The binder covers a largely helical face of a Wenxinia protein of the polyketide cyclase / dehydrase and lipid transport family. Along this face, leucines, isoleucines and a tryptophan form a hydrophobic strip, with phenylalanines from a loop beside it and a cluster of arginines at one end. The binder is a 69-residue minibinder that lays two helices against it.

The target sequence is: MRVRLVRDFAVSPDRLWQSATDLGHLRRVCAGLVTFDDCVPREGRIAEGDRFDTVVRLFGRFPPQRYRMEVAELDDAGMRFRSEESGAGVRRWTHRLEVRPHPNGARMEETIDIDAGPATPLLALWARILYTIRGRRRARILAQGTA

The starting design is: MRRRLTRRLRASLPFLEAALSAFRAELAEEAAGEDDDSPRGRERRREAREIGDEAVDVAARLERELRRA

Predicted structure:
Amino acid sequence: MRVRLVRDFAVSPDRLWQSATDLGHLRRVCAGLVTFDDCVPREGRIAEGDRFDTVVRLFGRFPPQRYRMEVAELDDAGMRFRSEESGAGVRRWTHRLEVRPHPNGARMEETIDIDAGPATPLLALWARILYTIRGRRRARILAQGTA
Amino acid sequence: MRRRLTRRLRASLPFLEAALSAFRAELAEEAAGEDDDSPRGRERRREAREIGDEAVDVAARLERELRRA
């Protein structure tokens, strides 16, 4: 099942791409929703080939769950990446992100391909909710930085 | 198999409720500073409708699986 999100940002494509690959921004946009353990660095940028065998906590309330993430492809010139993820009841979670120039700023497009067997529709709804919230938070973070 | 699916559905309800609650809180925080008729306000309402419609569809699919099993 595929979830697609598109959001426009009032910042340069380079600033949006740096935000999208920044591990500190990852934790900020996920705050209170998804918490990562220290196997995911708190700052720095992701690089192609990075692998994180981490433990995630959802909403700070649910039992910790093992989760794997791999940056399978990252193209700085094209401003796109693909991560391959699994765990926490998900057999496959492929996240693709791309940044493009767009009038008055930049456009971020994300695609999430999900396989969780019978739970796939629930995880697709979760992906839409999570990534919508992340997008709104990212816009606020970047607006503050431009001020 | 039927019991396993029912147990997973029941375990998923608090998660779904938490996710929808977080989404509503995020929208309420944003709405406090914006006009509902602005371009941002219209987009916010569209996203809320899309997520709400998807949540209804997911709930209906899960209910059918429970009745079938």

All structures and binding effects here are computed estimates that still need testing by experiment. Each variant is made from the best design so far, which I call the working design.

The first variant combines L16I and E26L in the binder's first helix with E54L in its second, and is predicted to underperform the starting design by a wide margin. Originally, binder L16 rests on target L122 and L125, binder E26 pairs with target R137 and R140, and binder E54 pairs with target R128. The variant cannot be placed reliably on the target. Lost charge pairing is a plausible cause, though it cannot be separated from the change of shape at position 16.

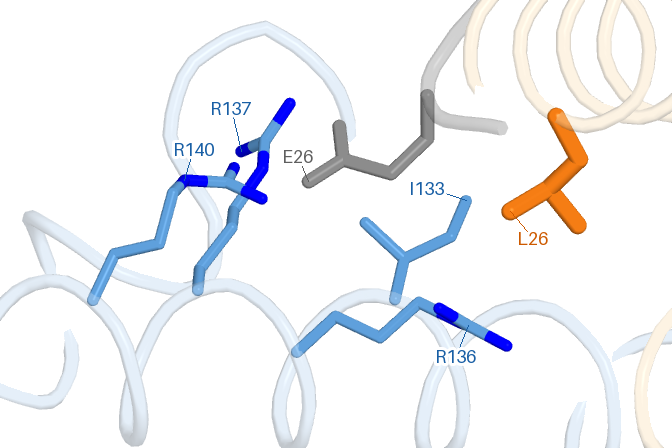
E26L is shown on the earlier design's pose near target I133, R136, R137 and R140, with the old side chain gray, the new one orange and target residues blue. Here and below, any dashes link polar atoms that lie close in one sampled model; the text counts only contacts that most of the models share.

After V58G, the predicted affinity is lower. The valine, on the second helix, sits against target P121, L122 and L125, and without it no dependable binding arrangement emerges. Glycine probably leaves that nonpolar patch uncovered and may also loosen the helix.

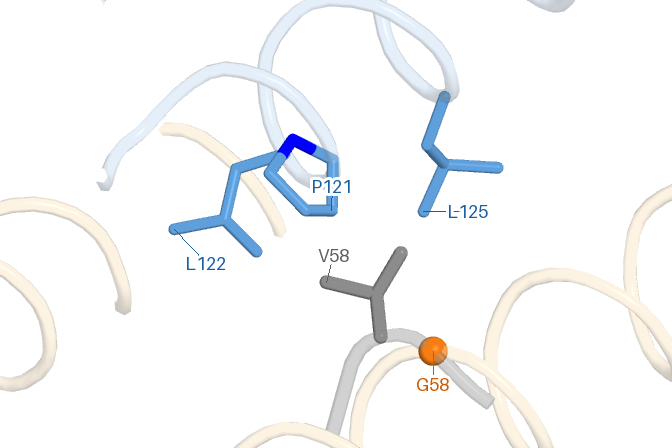
V58G is shown with target P121, L122 and L125.

Modelled binding by the A22F variant trails far behind that of the working design. This first-helix alanine only grazes target L33, F59 and I133, and with phenylalanine the binder's placement becomes uncertain. I suspect the ring is too large for the gap, since light contact need not mean spare room.

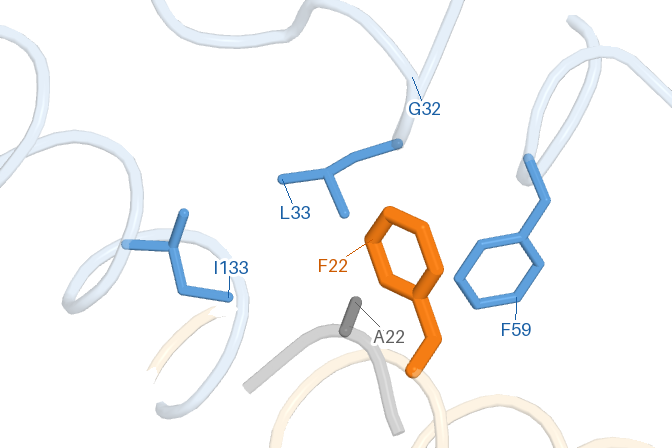
A22F is shown with target G32, L33, F59 and I133.

Against the working design, S12M likely wins on predicted binding. The serine, early in the first helix, hardly reaches target L122, whereas methionine lies against both A119 and L122. A longer, nonpolar side chain seems to cover this end of the strip better. S12M is carried forward.

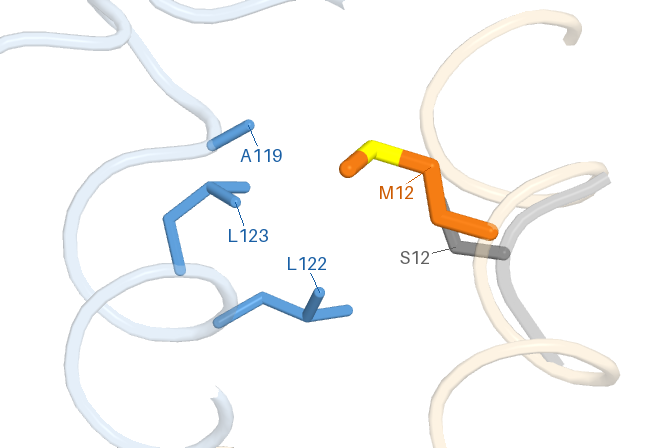
S12M is shown with target A119, L122 and L123.

In silico, E30D, E54Q and R61L together should raise affinity for the target. On the first helix, D30 keeps the salt bridges to target R136 and R140 but no longer packs against R136. On the second, Q54 stays on target L125 and trades the salt bridge to R128 for hydrogen bonds to that arginine and the backbone of A124. Binder L61 meets target P121 as arginine did, now with a wholly nonpolar side chain.

Elsewhere, binder E50 picks up a salt bridge to target R128 and binder L9 reaches target L122, while binder M12 and L16 lose contact with target A119 and L125, respectively. This comparison cannot divide the credit, and all three edits join the working design.

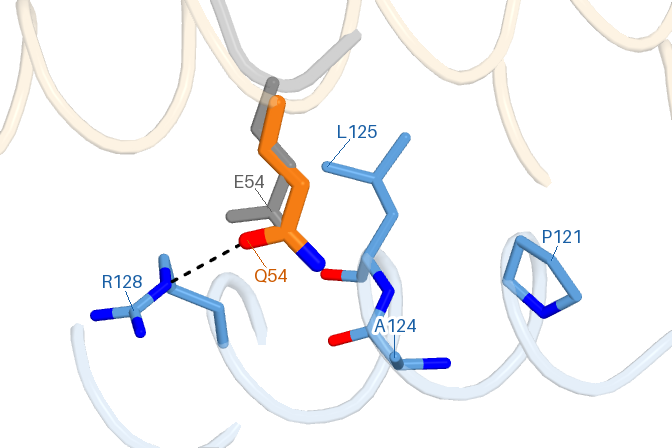
E54Q is shown with target P121, A124, L125 and R128.

The binder with R44M is predicted to roughly match the working design. Both side chains lean on target R136 from the second helix, which suggests that a long aliphatic chain serves here with or without a charge. A new salt bridge from binder E29 to target R140 brings no evident benefit, and R44 stays.

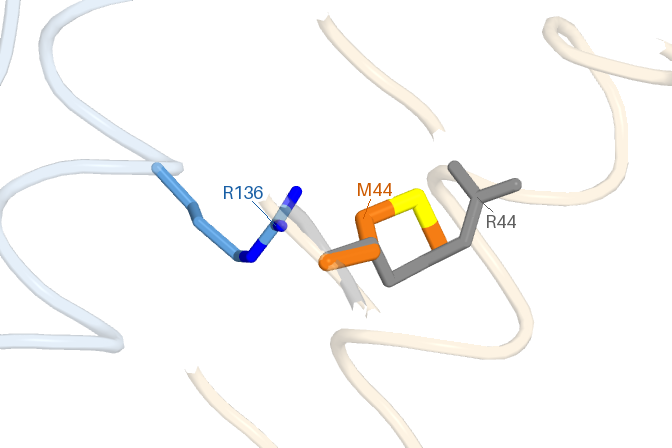
R44M is shown with target R136.

After L16H, the computed affinity is much lower. Histidine keeps the leucine's contact with target L122 and adds L125, but binder L9 loses target A119 and binder A19 loses target W126. A polar ring among leucines probably pays a price for shedding water, and it may disturb the fit of the first helix.

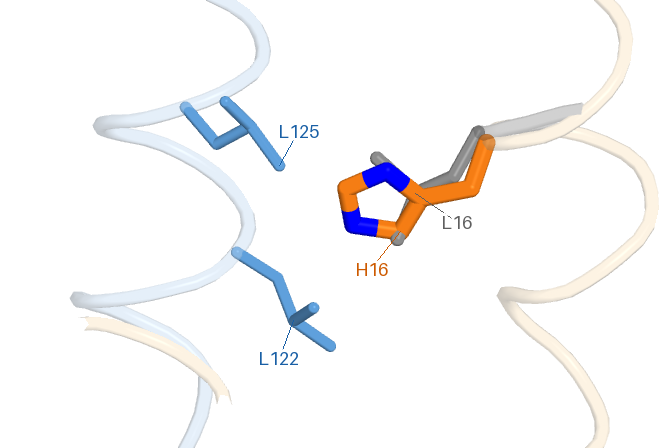
L16H is shown with target L122 and L125.

Predicted binding by the L16F variant falls short of the working design's. Phenylalanine also touches target L122 and L125, and binder L9 again loses target A119. The penalty is smaller than with histidine, so I read this site as preferring a nonpolar residue, with leucine fitting better than a flat ring.

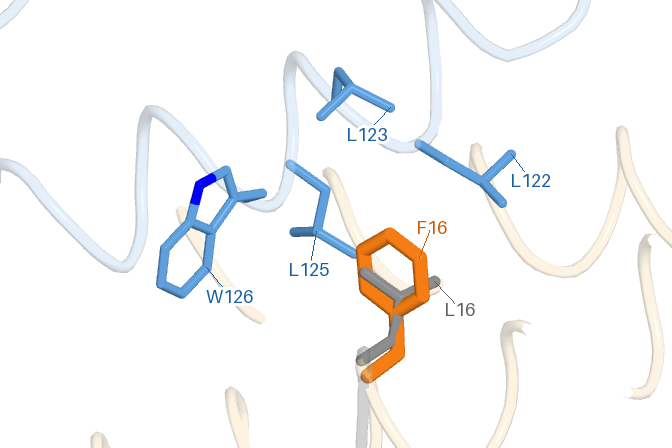
L16F is shown with target L122, L123, L125 and W126.

Against the working design, F15E is expected to lose heavily on binding. From the first helix, F15 nestles among target L58, F59, F62 and W126, while glutamate retains only L58 and F62. The likely cost is both lost aromatic packing and a charge placed in a hydrophobic pocket.

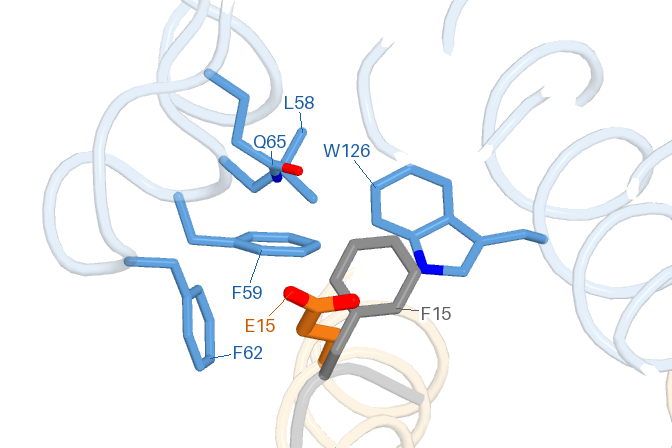
F15E is shown with target L58, F59, F62, Q65 and W126.

In silico, L20M should leave affinity about where it is. Either residue reaches from the first helix to target I129, and the other contacts hold. The site appears to accept another nonpolar chain of similar size, and the working design keeps L20.

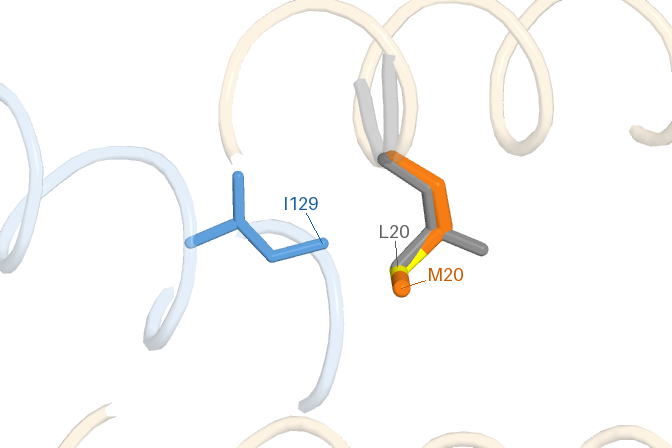
L20M is shown with target I129.

The binder with A19N is predicted to underperform the working design. This first-helix alanine fits against target F59, W126 and I129. Asparagine exchanges I129 for L33 and hydrogen bonds to W126 and the F59 backbone, but binder L9, P14 and F15 lose their contacts with target L122, F62 and L58, respectively. The new hydrogen bonds apparently do not repay the disturbed packing around them.

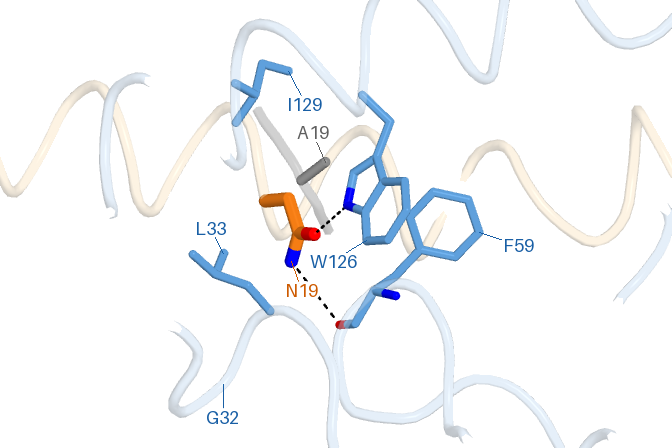
A19N is shown with target G32, L33, F59, W126 and I129.

After R44Q, the modelled affinity is lower. Glutamine lies against target R136 just as arginine does, so the contacts do not explain the drop. Loss of charge alone is an unlikely reason, given that methionine is tolerated here.

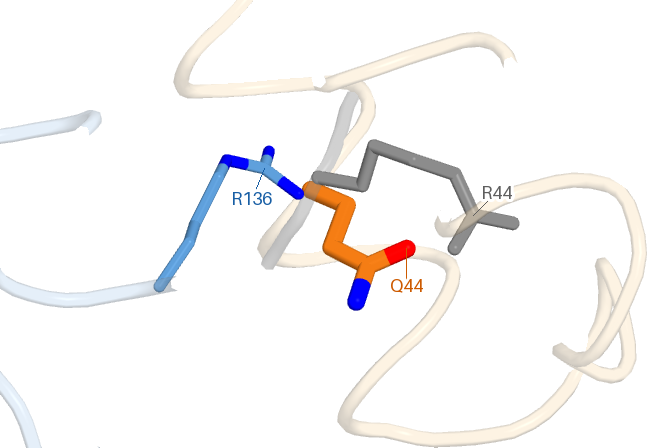
R44Q is shown with target R136.

Computed binding by the E34I variant surpasses that of the working design. Position 34 lies in the loop between the binder's helices, and neither side chain makes lasting contact with the target. The interface offers no explanation, though an effect on the loop's conformation is possible. E34I is carried forward.

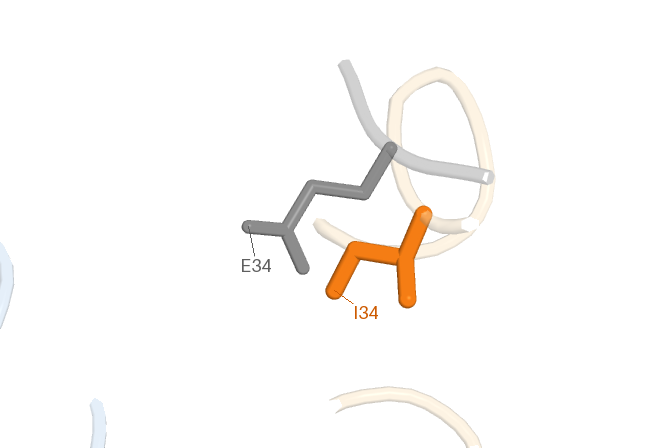
E34I is shown with no target residue near enough to draw.

Against the working design, the combination of L20V, D30E and R44M likely loses on predicted binding. The shorter V20 only brushes target I129, E30 pairs with target R136 but no longer with R140, and M44 makes no stable contact. Binder L9 also comes away from target A119 and L122. Several parts of the interface thin out at once, so no single edit can take the blame.

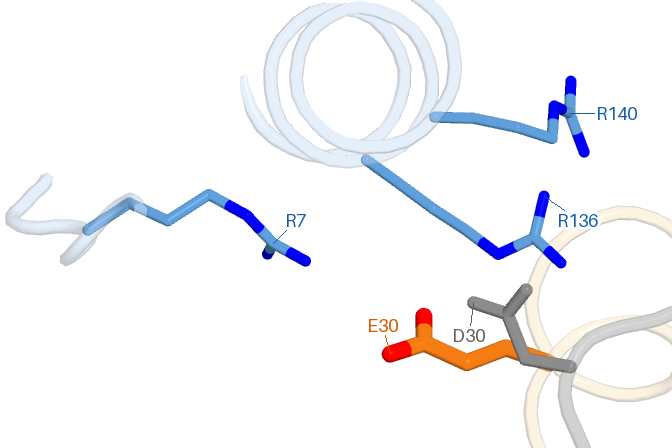
D30E is shown with target R7, R136 and R140.

In silico, L9D, A22Q and R44Q together should lower affinity sharply. In the working design, binder L9 covers target A119 and L122, A22 sits lightly by target L33, F59 and I133, and R44 leans on target R136. The variant has no well-defined position on the target. A charge on the hydrophobic strip and crowding at position 22 could both contribute, as could R44Q, which is unfavorable alone in an earlier variant.

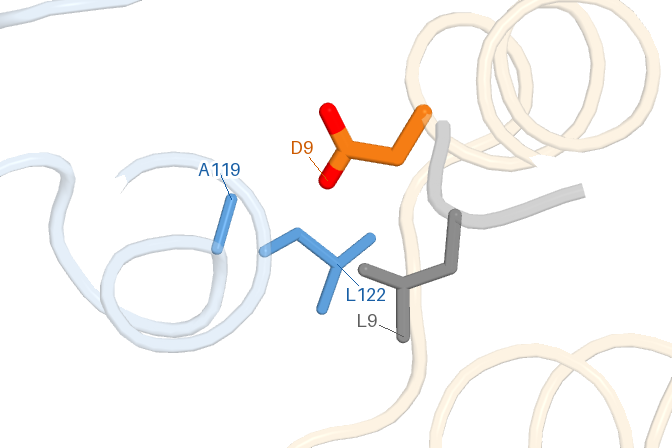
L9D is shown on the earlier design's pose with target A119 and L122.

The binder with L16H, now made on the design carrying I34, is predicted to underperform the working design badly. Histidine still touches target L122, but binder A19 loses target F59 and I129, and binder L20 also loses I129. The details differ from the earlier histidine variant, yet both suggest that this polar ring unsettles neighboring packing.

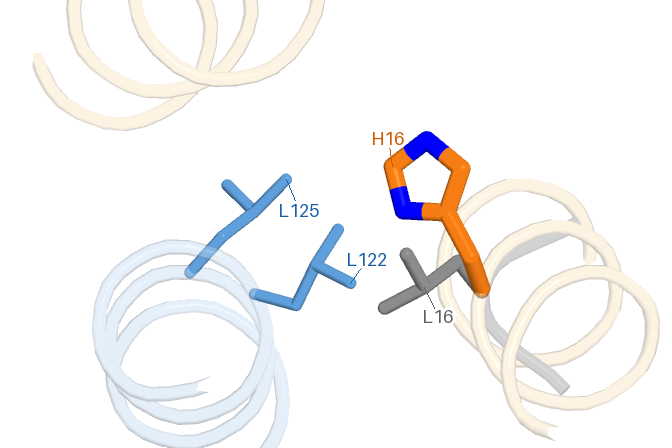
L16H is shown with target L122 and L125.

After D30E alone, the predicted affinity is far lower. Aspartate bridges target R136 and R140, whereas the glutamate variant yields no trustworthy arrangement of the complex. The charge is unchanged, so side-chain length seems to matter. Glutamate does form those salt bridges in the starting design, so the preference may depend on the other edits now present.

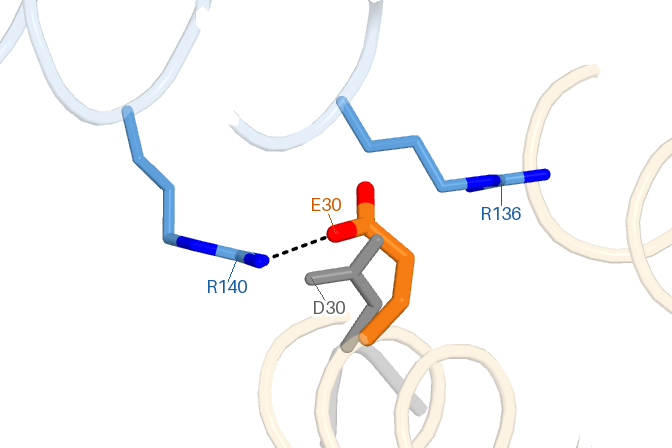
D30E is shown with target R136 and R140.

The best design overall carries S12M, E30D, E34I, E54Q and R61L. It is predicted to bind far better than the starting design, and its interface is modelled with confidence.

Its sequence is: MRRRLTRRLRAMLPFLEAALSAFRAELAEDAAGIDDDSPRGRERRREAREIGDQAVDVAALLERELRRA

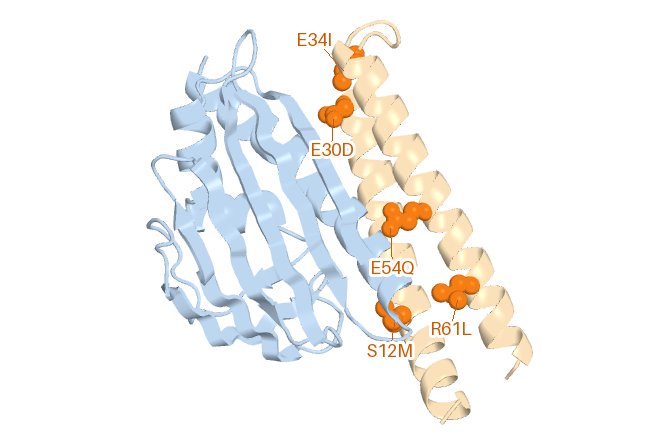
The whole final complex is shown with the target pale blue, the binder pale orange and the side chains that differ from the start as orange spheres.

For this target, the predictions favor a first helix that fits closely along the hydrophobic strip. That means an aromatic F15 among target L58, F59, F62 and W126, leucine at 16 and methionine at 12 on target L122 with L9 alongside, and leucine or methionine at 20 on target I129. Binder positions 19 and 22 do best as small alanines among the residues tried. On the second helix, V58 should keep its nonpolar cover of target L122 and L125. Q54 by target R128 and L61 on target P121 are favored as part of a group of edits.

At the arginine cluster, the predictions favor acidic partners, with binder E26 facing target R137 and R140, a short D30 facing R136 and R140, and the unedited E47 facing R7 and R136. Binder position 44 accepts arginine or methionine better than glutamine, and isoleucine at loop position 34 helps without a steady target contact. The changes to avoid are charged or polar residues in the hydrophobic interface, rings at 16, extra bulk at 19 or 22, glycine at 58 and, in this design, a longer acid at 30.